The target was a DUF317 domain-containing protein from Halobacteria, possibly a single domain of the full protein. Its site spanned a stretch of helix, neighbouring strands and the loops beside them.

Target sequence: MAVHNSREEGDRVGTLPGVVPFSLEYSTRLSWELGSRSVQDEEATLLGTWTHEGRKWRVSLFAVTSETALIRVRTPVGRERFYGAIRSELDSALQELESTPLWHRLE

Starting antibody Fv: VH: QVQLVQSGAEVKKPGASVKVSCKASGYTFTDHSIHWVRQAPGQGLEWMGYIYPLFGSEKYNEKFRGKATMTSDTSASTAYMELSSLRSDDTAVYYCARFGDGSGYLGYWGQGTTVTVSS VL: DIVMTQSPSTLSASVGDRVTITCKASQDINKYLAWYQQKPGKAPKLLISDASTLQSGVPSRFSGSGSGTEFTLTISSLQPDDFATYFCQQAYSAPATFGQGTKLEIK

Predicted complex (target, then binder):
Amino acid sequence: MAVHNSREEGDRVGTLPGVVPFSLEYSTRLSWELGSRSVQDEEATLLGTWTHEGRKWRVSLFAVTSETALIRVRTPVGRERFYGAIRSELDSALQELESTPLWHRLE
Amino acid sequence: QVQLVQSGAEVKKPGASVKVSCKASGYTFTDHSIHWVRQAPGQGLEWMGYIYPLFGSEKYNEKFRGKATMTSDTSASTAYMELSSLRSDDTAVYYCARFGDGSGYLGYWGQGTTVTVSS
Amino acid sequence: DIVMTQSPSTLSASVGDRVTITCKASQDINKYLAWYQQKPGKAPKLLISDASTLQSGVPSRFSGSGSGTEFTLTISSLQPDDFATYFCQQAYSAPATFGQGTKLEIK
């Protein structure tokens, strides 16, 4: 099964990396400090973590409030990027991650 | 040159178990999942599941959950599939396979291991 | 589970013939379908990915088409090496199910 990487290029703030198998209508790139603190301070509930086979990218999805979500993307060399997003968009993101064969669920 | 070399044929009685090995070479073993596919005599192919050695994570076709156990030994670059409580309808050729480069489709295959279960 | 139904089960043809094998999915699988060739006593060989993409080293007489629920594998001019069993496989969702196979025999 091929990896689904449908993303638009542009100047939009918070654009997810192209390797990520889903897209979001709206997202905002967060500072590393804010994203990292949100995860560490248990403000966010982990919904799952997936890794890309062979390329070692990781994506984690977090629920923060009933309306907001946090997405953590880790590059193969260990750099982390955090994105704020609309909670309701996570259902399709979960579906894409679970159906795409090159992405494996870790937790 | 990616290679997957499987252990030899096995003949077992009902109720026994069998462990098939799949030794990988020609690539970094932990970078790719190893999938298992079975083919009963005169029948089609069935995807059984995979193991991803980097994390030891597994995914099973629910039909084979409890029947098959997939493991790996990273130091030996070898994946294993153990079948328990064998029945005559477990008689099949079992293949290990890996995705082709840059694809989500099975491009590299082992030679197959015939498991025969007879009373 | 997504059921993949191939037709015909057996096809008799002569060298030089054009043949078509079909595969129908029980639900929309987009383009996420592969074709494999298998000769007796041998492992399957991936011919086509994503419904229509020829794998490296596969002769150009092989082609694939389709999307959604109906897919075809076409061999434009049969060669002696092409007599084998052919399987489709959906890669849309786990479990990644195969069709029952189509045996292509020399006549």

Binder residues carry H: (heavy chain) or L: (light chain), and target residues have no prefix. Numbering is sequential along each chain, not an antibody scheme. All structures and effects here were computed by a predictive model, not measured.

At the start, the heavy chain carried the interface. H:D31 hydrogen-bonded to G54 and formed a salt bridge with K56, while H:H32 and H:S33 hydrogen-bonded to E53. H:Y50, H:Y52 and H:F55 covered the strand residues T51, R58, H104 and L106. Each design was made from, and compared with, the best so far, called the incumbent.

## Design 1

Following H:F99Q + L:Y92W, the target was predicted to be bound far worse than by the starting design. H:F99 in CDR-H3 had rested against E53, P101 and L102, whereas L:Y92 in CDR-L3 had only grazed S99. The variant could not be placed reliably. Losing the phenyl ring may have mattered, but neither edit was isolated.

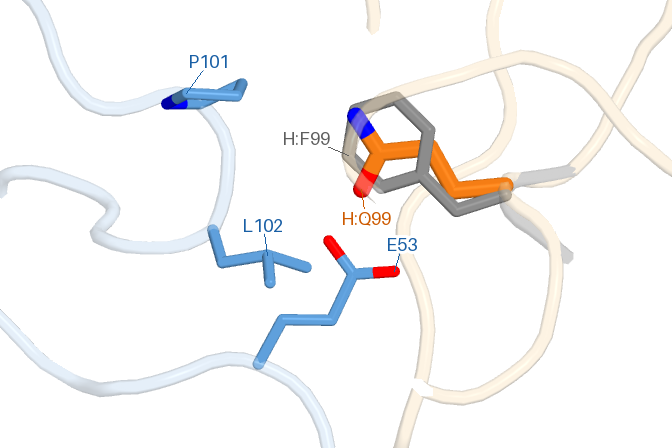
H:F99Q overlaid on the earlier pose near E53, P101 and L102, with the old side chain gray, the new one orange and target residues blue. These views use one predicted model apiece and draw its polar contacts as dashes; the text goes by what most predictions agree on, which may be fewer bonds.

## Design 2

The affinity prediction for L:A94Y was a large improvement over the incumbent. The CDR-L3 alanine had made no steady contact. Tyrosine lay against S99, T100 and P101, where the helix runs into a loop, and its backbone hydrogen-bonded to that of S99. The broad ring probably supplied a surface that a methyl group could not.

Elsewhere, H:K59 gained a salt bridge with E98 and L:S93 met S99, while H:F99 lost its packing with E53 and P101. The edit was carried forward.

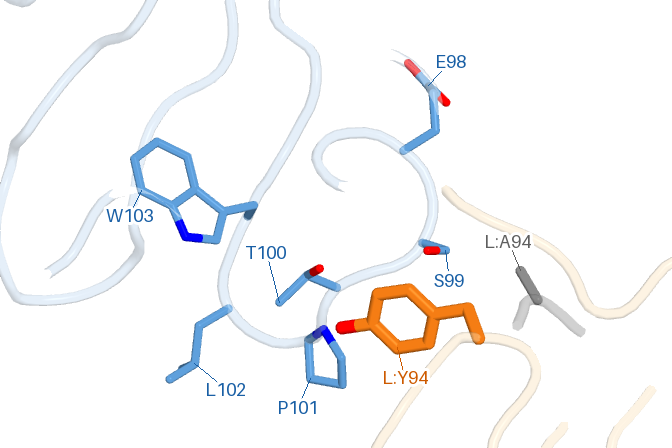
L:A94Y beside target residues E98 through W103.

## Design 3

The bottom line on H:Y52F + L:A91G + L:Y94A was much poorer predicted binding. Alanine gave up the contacts with S99 through P101, and H:F52 in CDR-H2 kept H104 but lost T51 and E53. The binder shifted, and H:Y50 lost its hydrogen bond to H104. New backbone bonds from L:G91 to V3 and H4 evidently did not compensate.

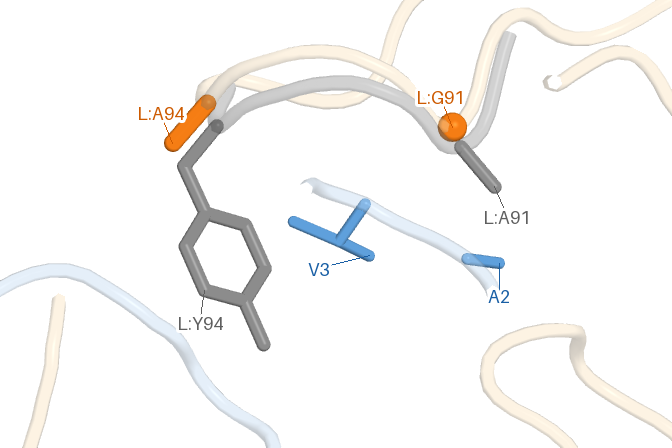
L:Y94A + L:A91G near A2 and V3, with the old binder overlaid on the new pose.

## Design 4

The H:F99Y + L:S93G variant's modelled binding roughly paralleled the incumbent's. Tyrosine leaned on L102 as phenylalanine had, suggesting that either ring suited this hydrophobic spot. Glycine in CDR-L3 only skimmed S99 and P101, where serine had packed against S99. Neither edit was kept.

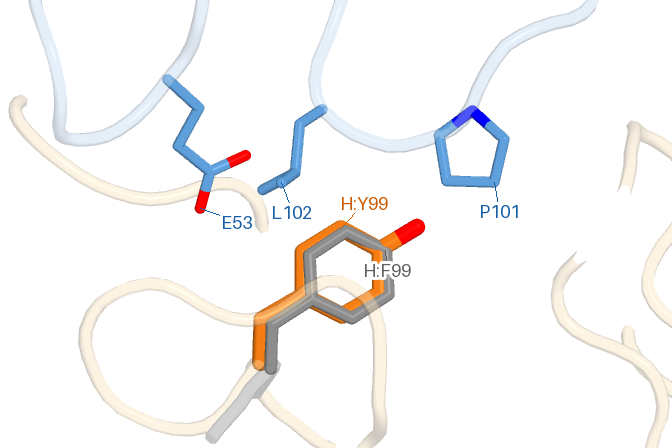
H:F99Y beside E53, P101 and L102.

## Design 5

Following H:H32Y + H:Y52F + H:F55M, binding was predicted to be worse than the incumbent's. H:Y32 in CDR-H1 gained packing against E53 and G54, but H:F52 lost E53, and H:M55 in CDR-H2 kept L106 without T51 or R58. The pose moved and H:K59 lost its bonds to E98, so the cost may have been spread across the interface.

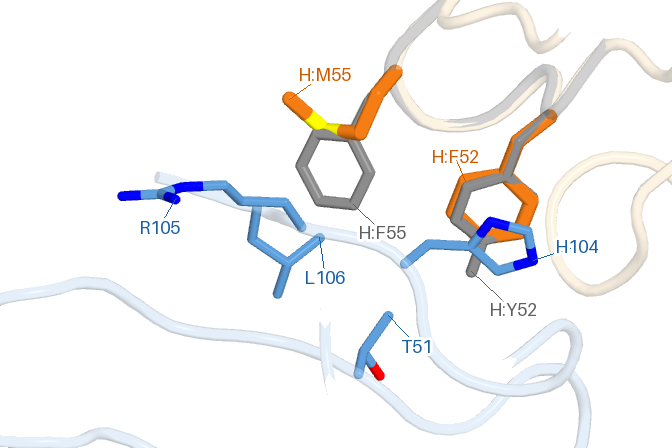
H:Y52F + H:F55M near T51, H104 and L106, with the old binder overlaid on the new pose.

## Design 6

For H:S33A + L:L54K + L:S93N, computed affinity declined sharply. Alanine in CDR-H1 kept the backbone hydrogen bond to E53 but lost the one made by serine's hydroxyl. L:N93 added a hydrogen bond to S99, and position L:54 in CDR-L2 made no steady contact either way. The missing hydroxyl was the likeliest cause, though it was not tested alone.

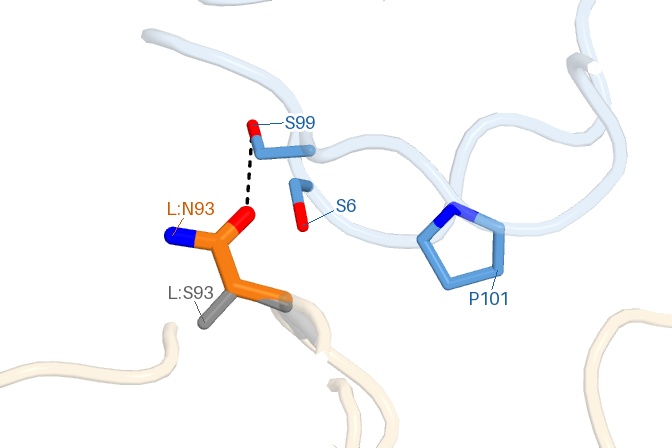
L:S93N near S6, S99 and P101, with the old binder overlaid on the new pose.

## Design 7

The verdict on H:S33R + H:F99K was far poorer predicted binding. No dependable pose emerged. Positive charges might seem to suit acidic E53, but arginine was probably too long for serine's place, and lysine offered L102 no ring.

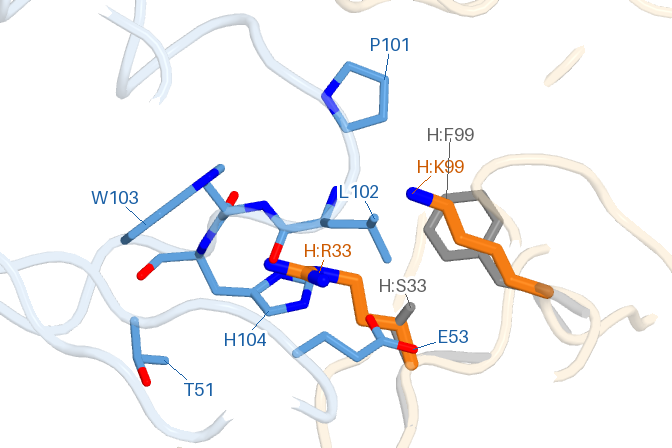
H:S33R + H:F99K overlaid on the earlier pose near E53, L102 and H104.

## Design 8

The H:S103E + L:A91Y variant outperformed the incumbent in predicted binding. Before and after, position H:103 in CDR-H3 only brushed L102, and L:91 in CDR-L3 only brushed P101, so the contacts did not explain the gain. Both edits were carried forward.

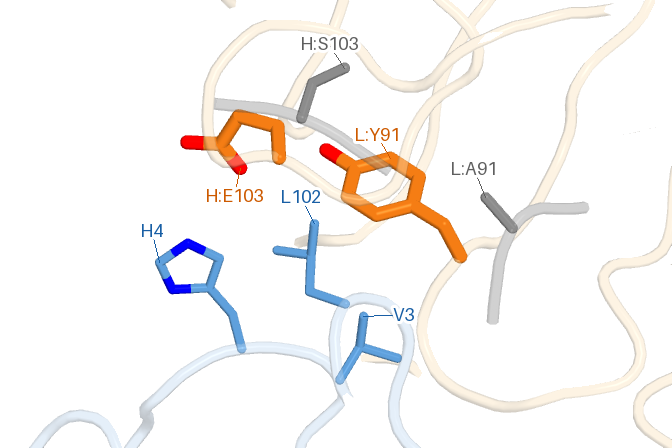
H:S103E + L:A91Y near V3, H4 and L102.

## Design 9

Following H:G104P, the target was expected to be bound about as well as by the incumbent. Proline in CDR-H3 settled against P101 and L102, which glycine had scarcely reached. The added nonpolar contact brought no clear benefit, and the incumbent stayed.

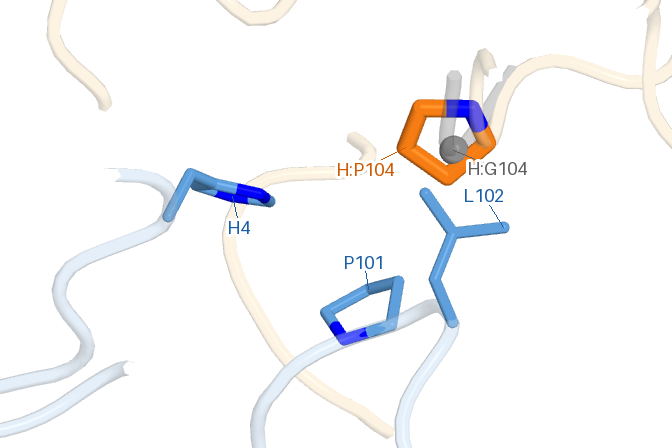
H:G104P beside H4, P101 and L102.

## Design 10

Predicted affinity for H:H32K showed no real departure from the incumbent. Histidine's hydrogen bond to E53 gave way to lysine packing against the same residue, suggesting that this bond was replaceable. The edit was not kept.

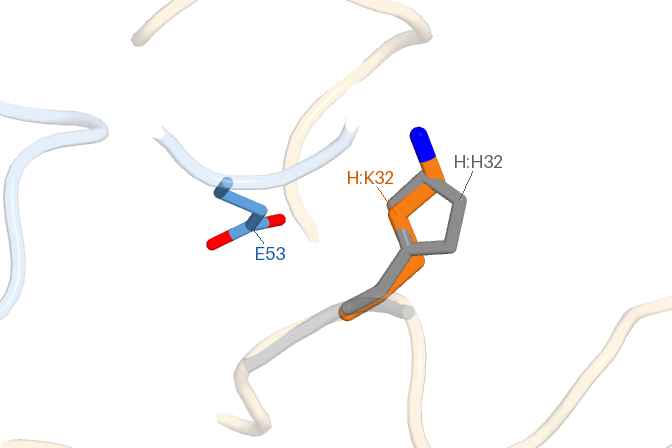
H:H32K beside E53.

## Design 11

The bottom line on H:E103M + L:Y92Q + L:Y94F was much poorer computed binding. L:F94 retained tyrosine's backbone bond and its packing along S99 through P101, while H:M103 and L:Q92 stayed marginal. These contacts left the drop unexplained, and the lost L:Y94 hydroxyl was only one candidate.

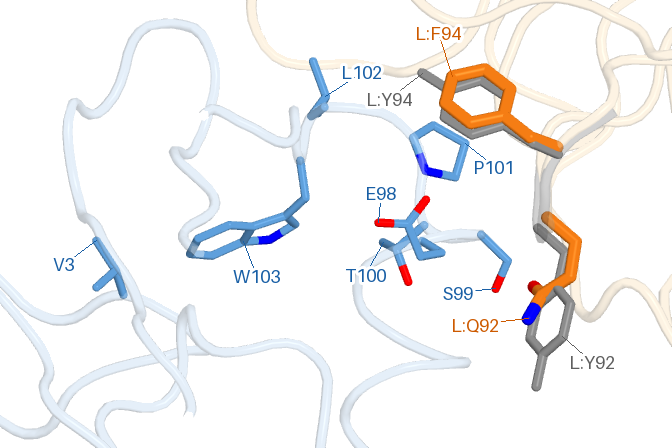
L:Y94F + L:Y92Q near V3 and E98 through W103.

## Design 12

The L:Y92W + L:Y94A variant's predicted binding fell far below the incumbent's. Its placement on the target was uncertain. Removing the ring that covered S99 through P101 undid the edit of design 2 and plausibly did the damage, although the bulky tryptophan may have contributed.

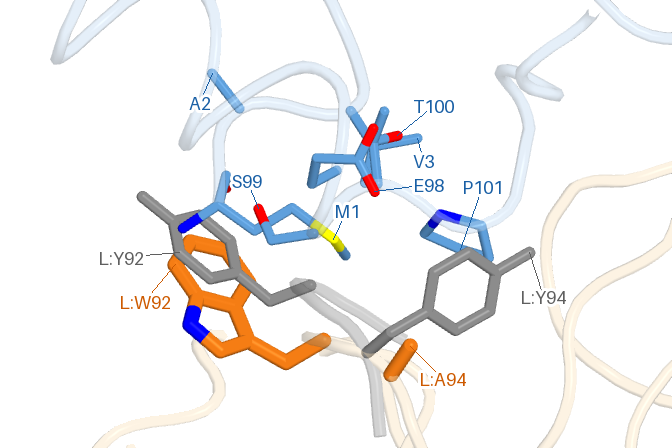
L:Y94A + L:Y92W near M1 through V3 and E98 through P101.

## Design 13

Following H:S33E + H:F55L + L:Y91F, binding was predicted to be far worse, with no trustworthy pose. Glutamate would have put a negative charge beside E53 in place of a hydrogen-bond donor. Leucine also removed the ring lying on T51, R58 and L106, whereas L:Y91 had hardly met P101.

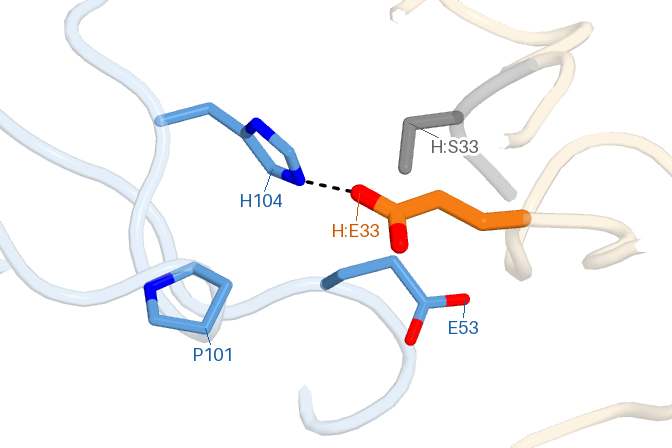
H:S33E near E53, P101 and H104.

## Design 14

For H:F55N + L:Y92L + L:S93N, modelled affinity stayed about level with the incumbent. H:N55 traded packing against T51, R58 and L106 for a hydrogen bond to the R105 backbone. L:N93 added one to S99, and L:L92 remained peripheral. The polar gains may have offset the lost packing, but none of the edits was kept.

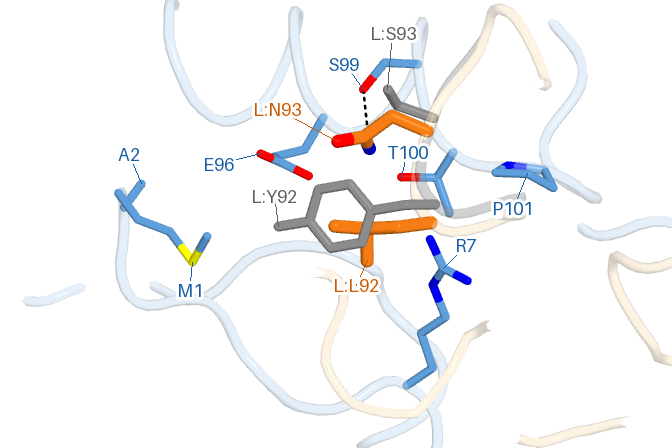
L:Y92L + L:S93N near R7, E96 and S99 through P101.

## Design 15

The verdict on H:S33E + H:S57I was much poorer expected binding. The complex could not be modelled with confidence. H:S57 in CDR-H2 had only skirted H104, R105 and L106, so suspicion fell mainly on glutamate crowding or repelling E53, as in design 13.

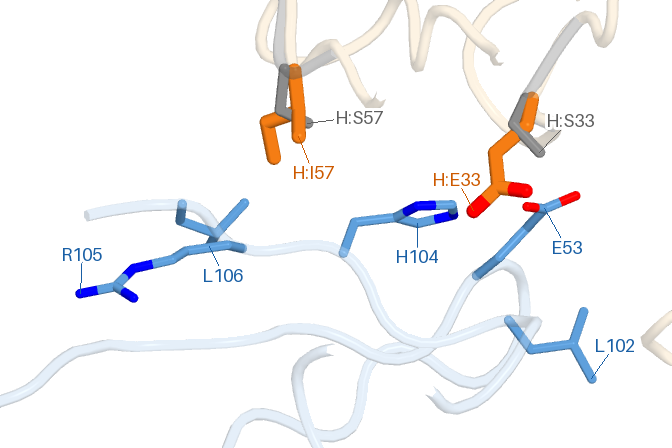
H:S33E + H:S57I overlaid on the earlier pose near E53 and H104 through L106.

## Design 16

The H:E103K + H:G104P + L:S93Y variant's predicted binding surpassed the incumbent's. L:Y93 kept serine's contact with S99 and reached along the helix to pack against and hydrogen-bond with E96. H:P104 rested on P101 and L102, while H:K103 still only grazed L102. Since proline alone had changed little, tyrosine's reach was a plausible contributor, but the charge reversal could also have helped. All three edits were carried forward.

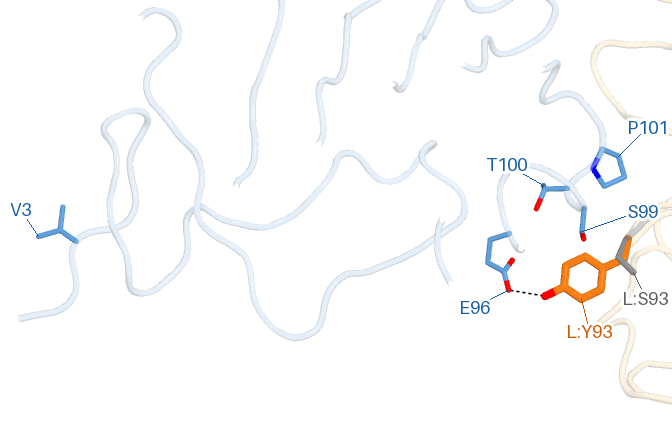
L:S93Y beside E96 and S99 through P101.

## Design 17

Following H:S33H + L:Y93V, the target was predicted to be bound far worse than by the incumbent. No reliable arrangement was found. Histidine was probably too bulky beside E53, and valine lacked the length and hydroxyl with which tyrosine had engaged E96.

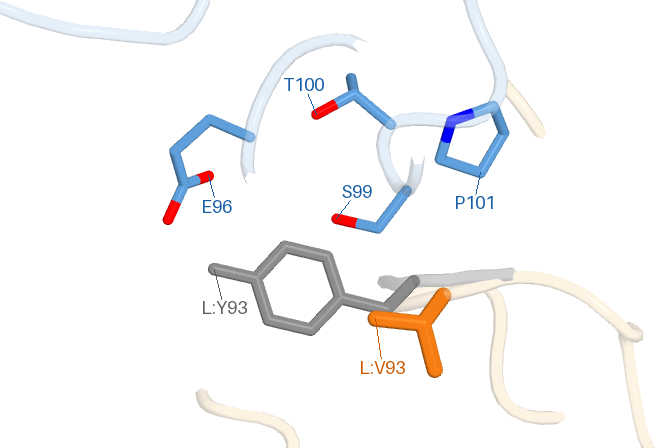
L:Y93V near E96 and S99 through P101.

## Design 18

Computed affinity for L:Y92F hardly departed from the incumbent's. Both rings made only glancing contact around S99 and P101, so the hydroxyl appeared dispensable. The edit was not kept.

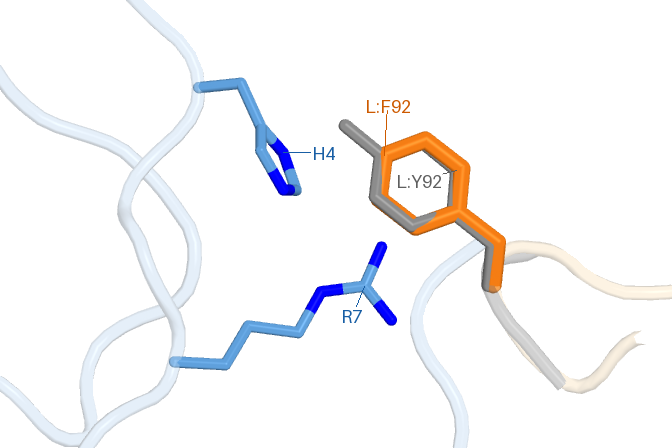
L:Y92F near H4 and R7, with the old binder overlaid on the new pose.

## Overall best and what the predictions favored

Design 16 was the overall best, with a confidently modelled interface and far better predicted binding than the start. It carried H:S103K + H:G104P + L:A91Y + L:S93Y + L:A94Y.

Final sequence: VH: QVQLVQSGAEVKKPGASVKVSCKASGYTFTDHSIHWVRQAPGQGLEWMGYIYPLFGSEKYNEKFRGKATMTSDTSASTAYMELSSLRSDDTAVYYCARFGDGKPYLGYWGQGTTVTVSS VL: DIVMTQSPSTLSASVGDRVTITCKASQDINKYLAWYQQKPGKAPKLLISDASTLQSGVPSRFSGSGSGTEFTLTISSLQPDDFATYFCQQYYYYPATFGQGTKLEIK

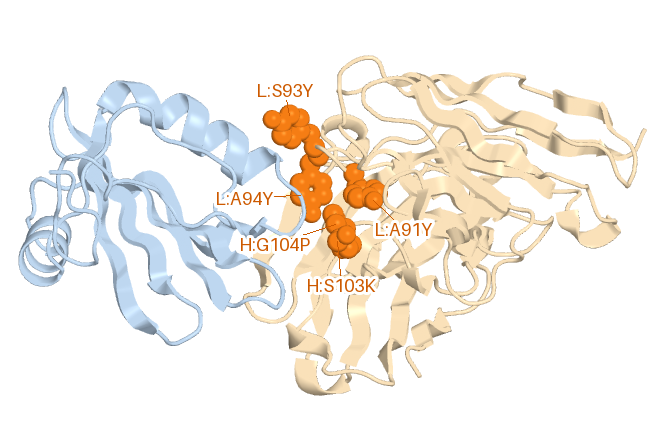
The final complex, with the target pale blue, the binder pale orange and side chains that differ from the start as orange spheres.

The predictions favored a small hydrogen-bond donor at H:33 facing E53 and a tyrosine at L:94 covering S99 through P101. The best design extended that cover to E96 with L:Y93, paired H:K59 with E98, and held H104 with H:Y50 and H:Y52. Phenylalanine or tyrosine at H:99 suited L102. H:F55 covered the strands, though asparagine was tolerated alongside other edits, and H:32, H:104 and L:92 allowed some variation.

The predictions disfavored every design that replaced H:S33 or L:Y94, put glutamine or lysine at H:99, or removed the H:Y52 hydroxyl. Those edits always came with others, so they marked changes to avoid rather than individually established penalties.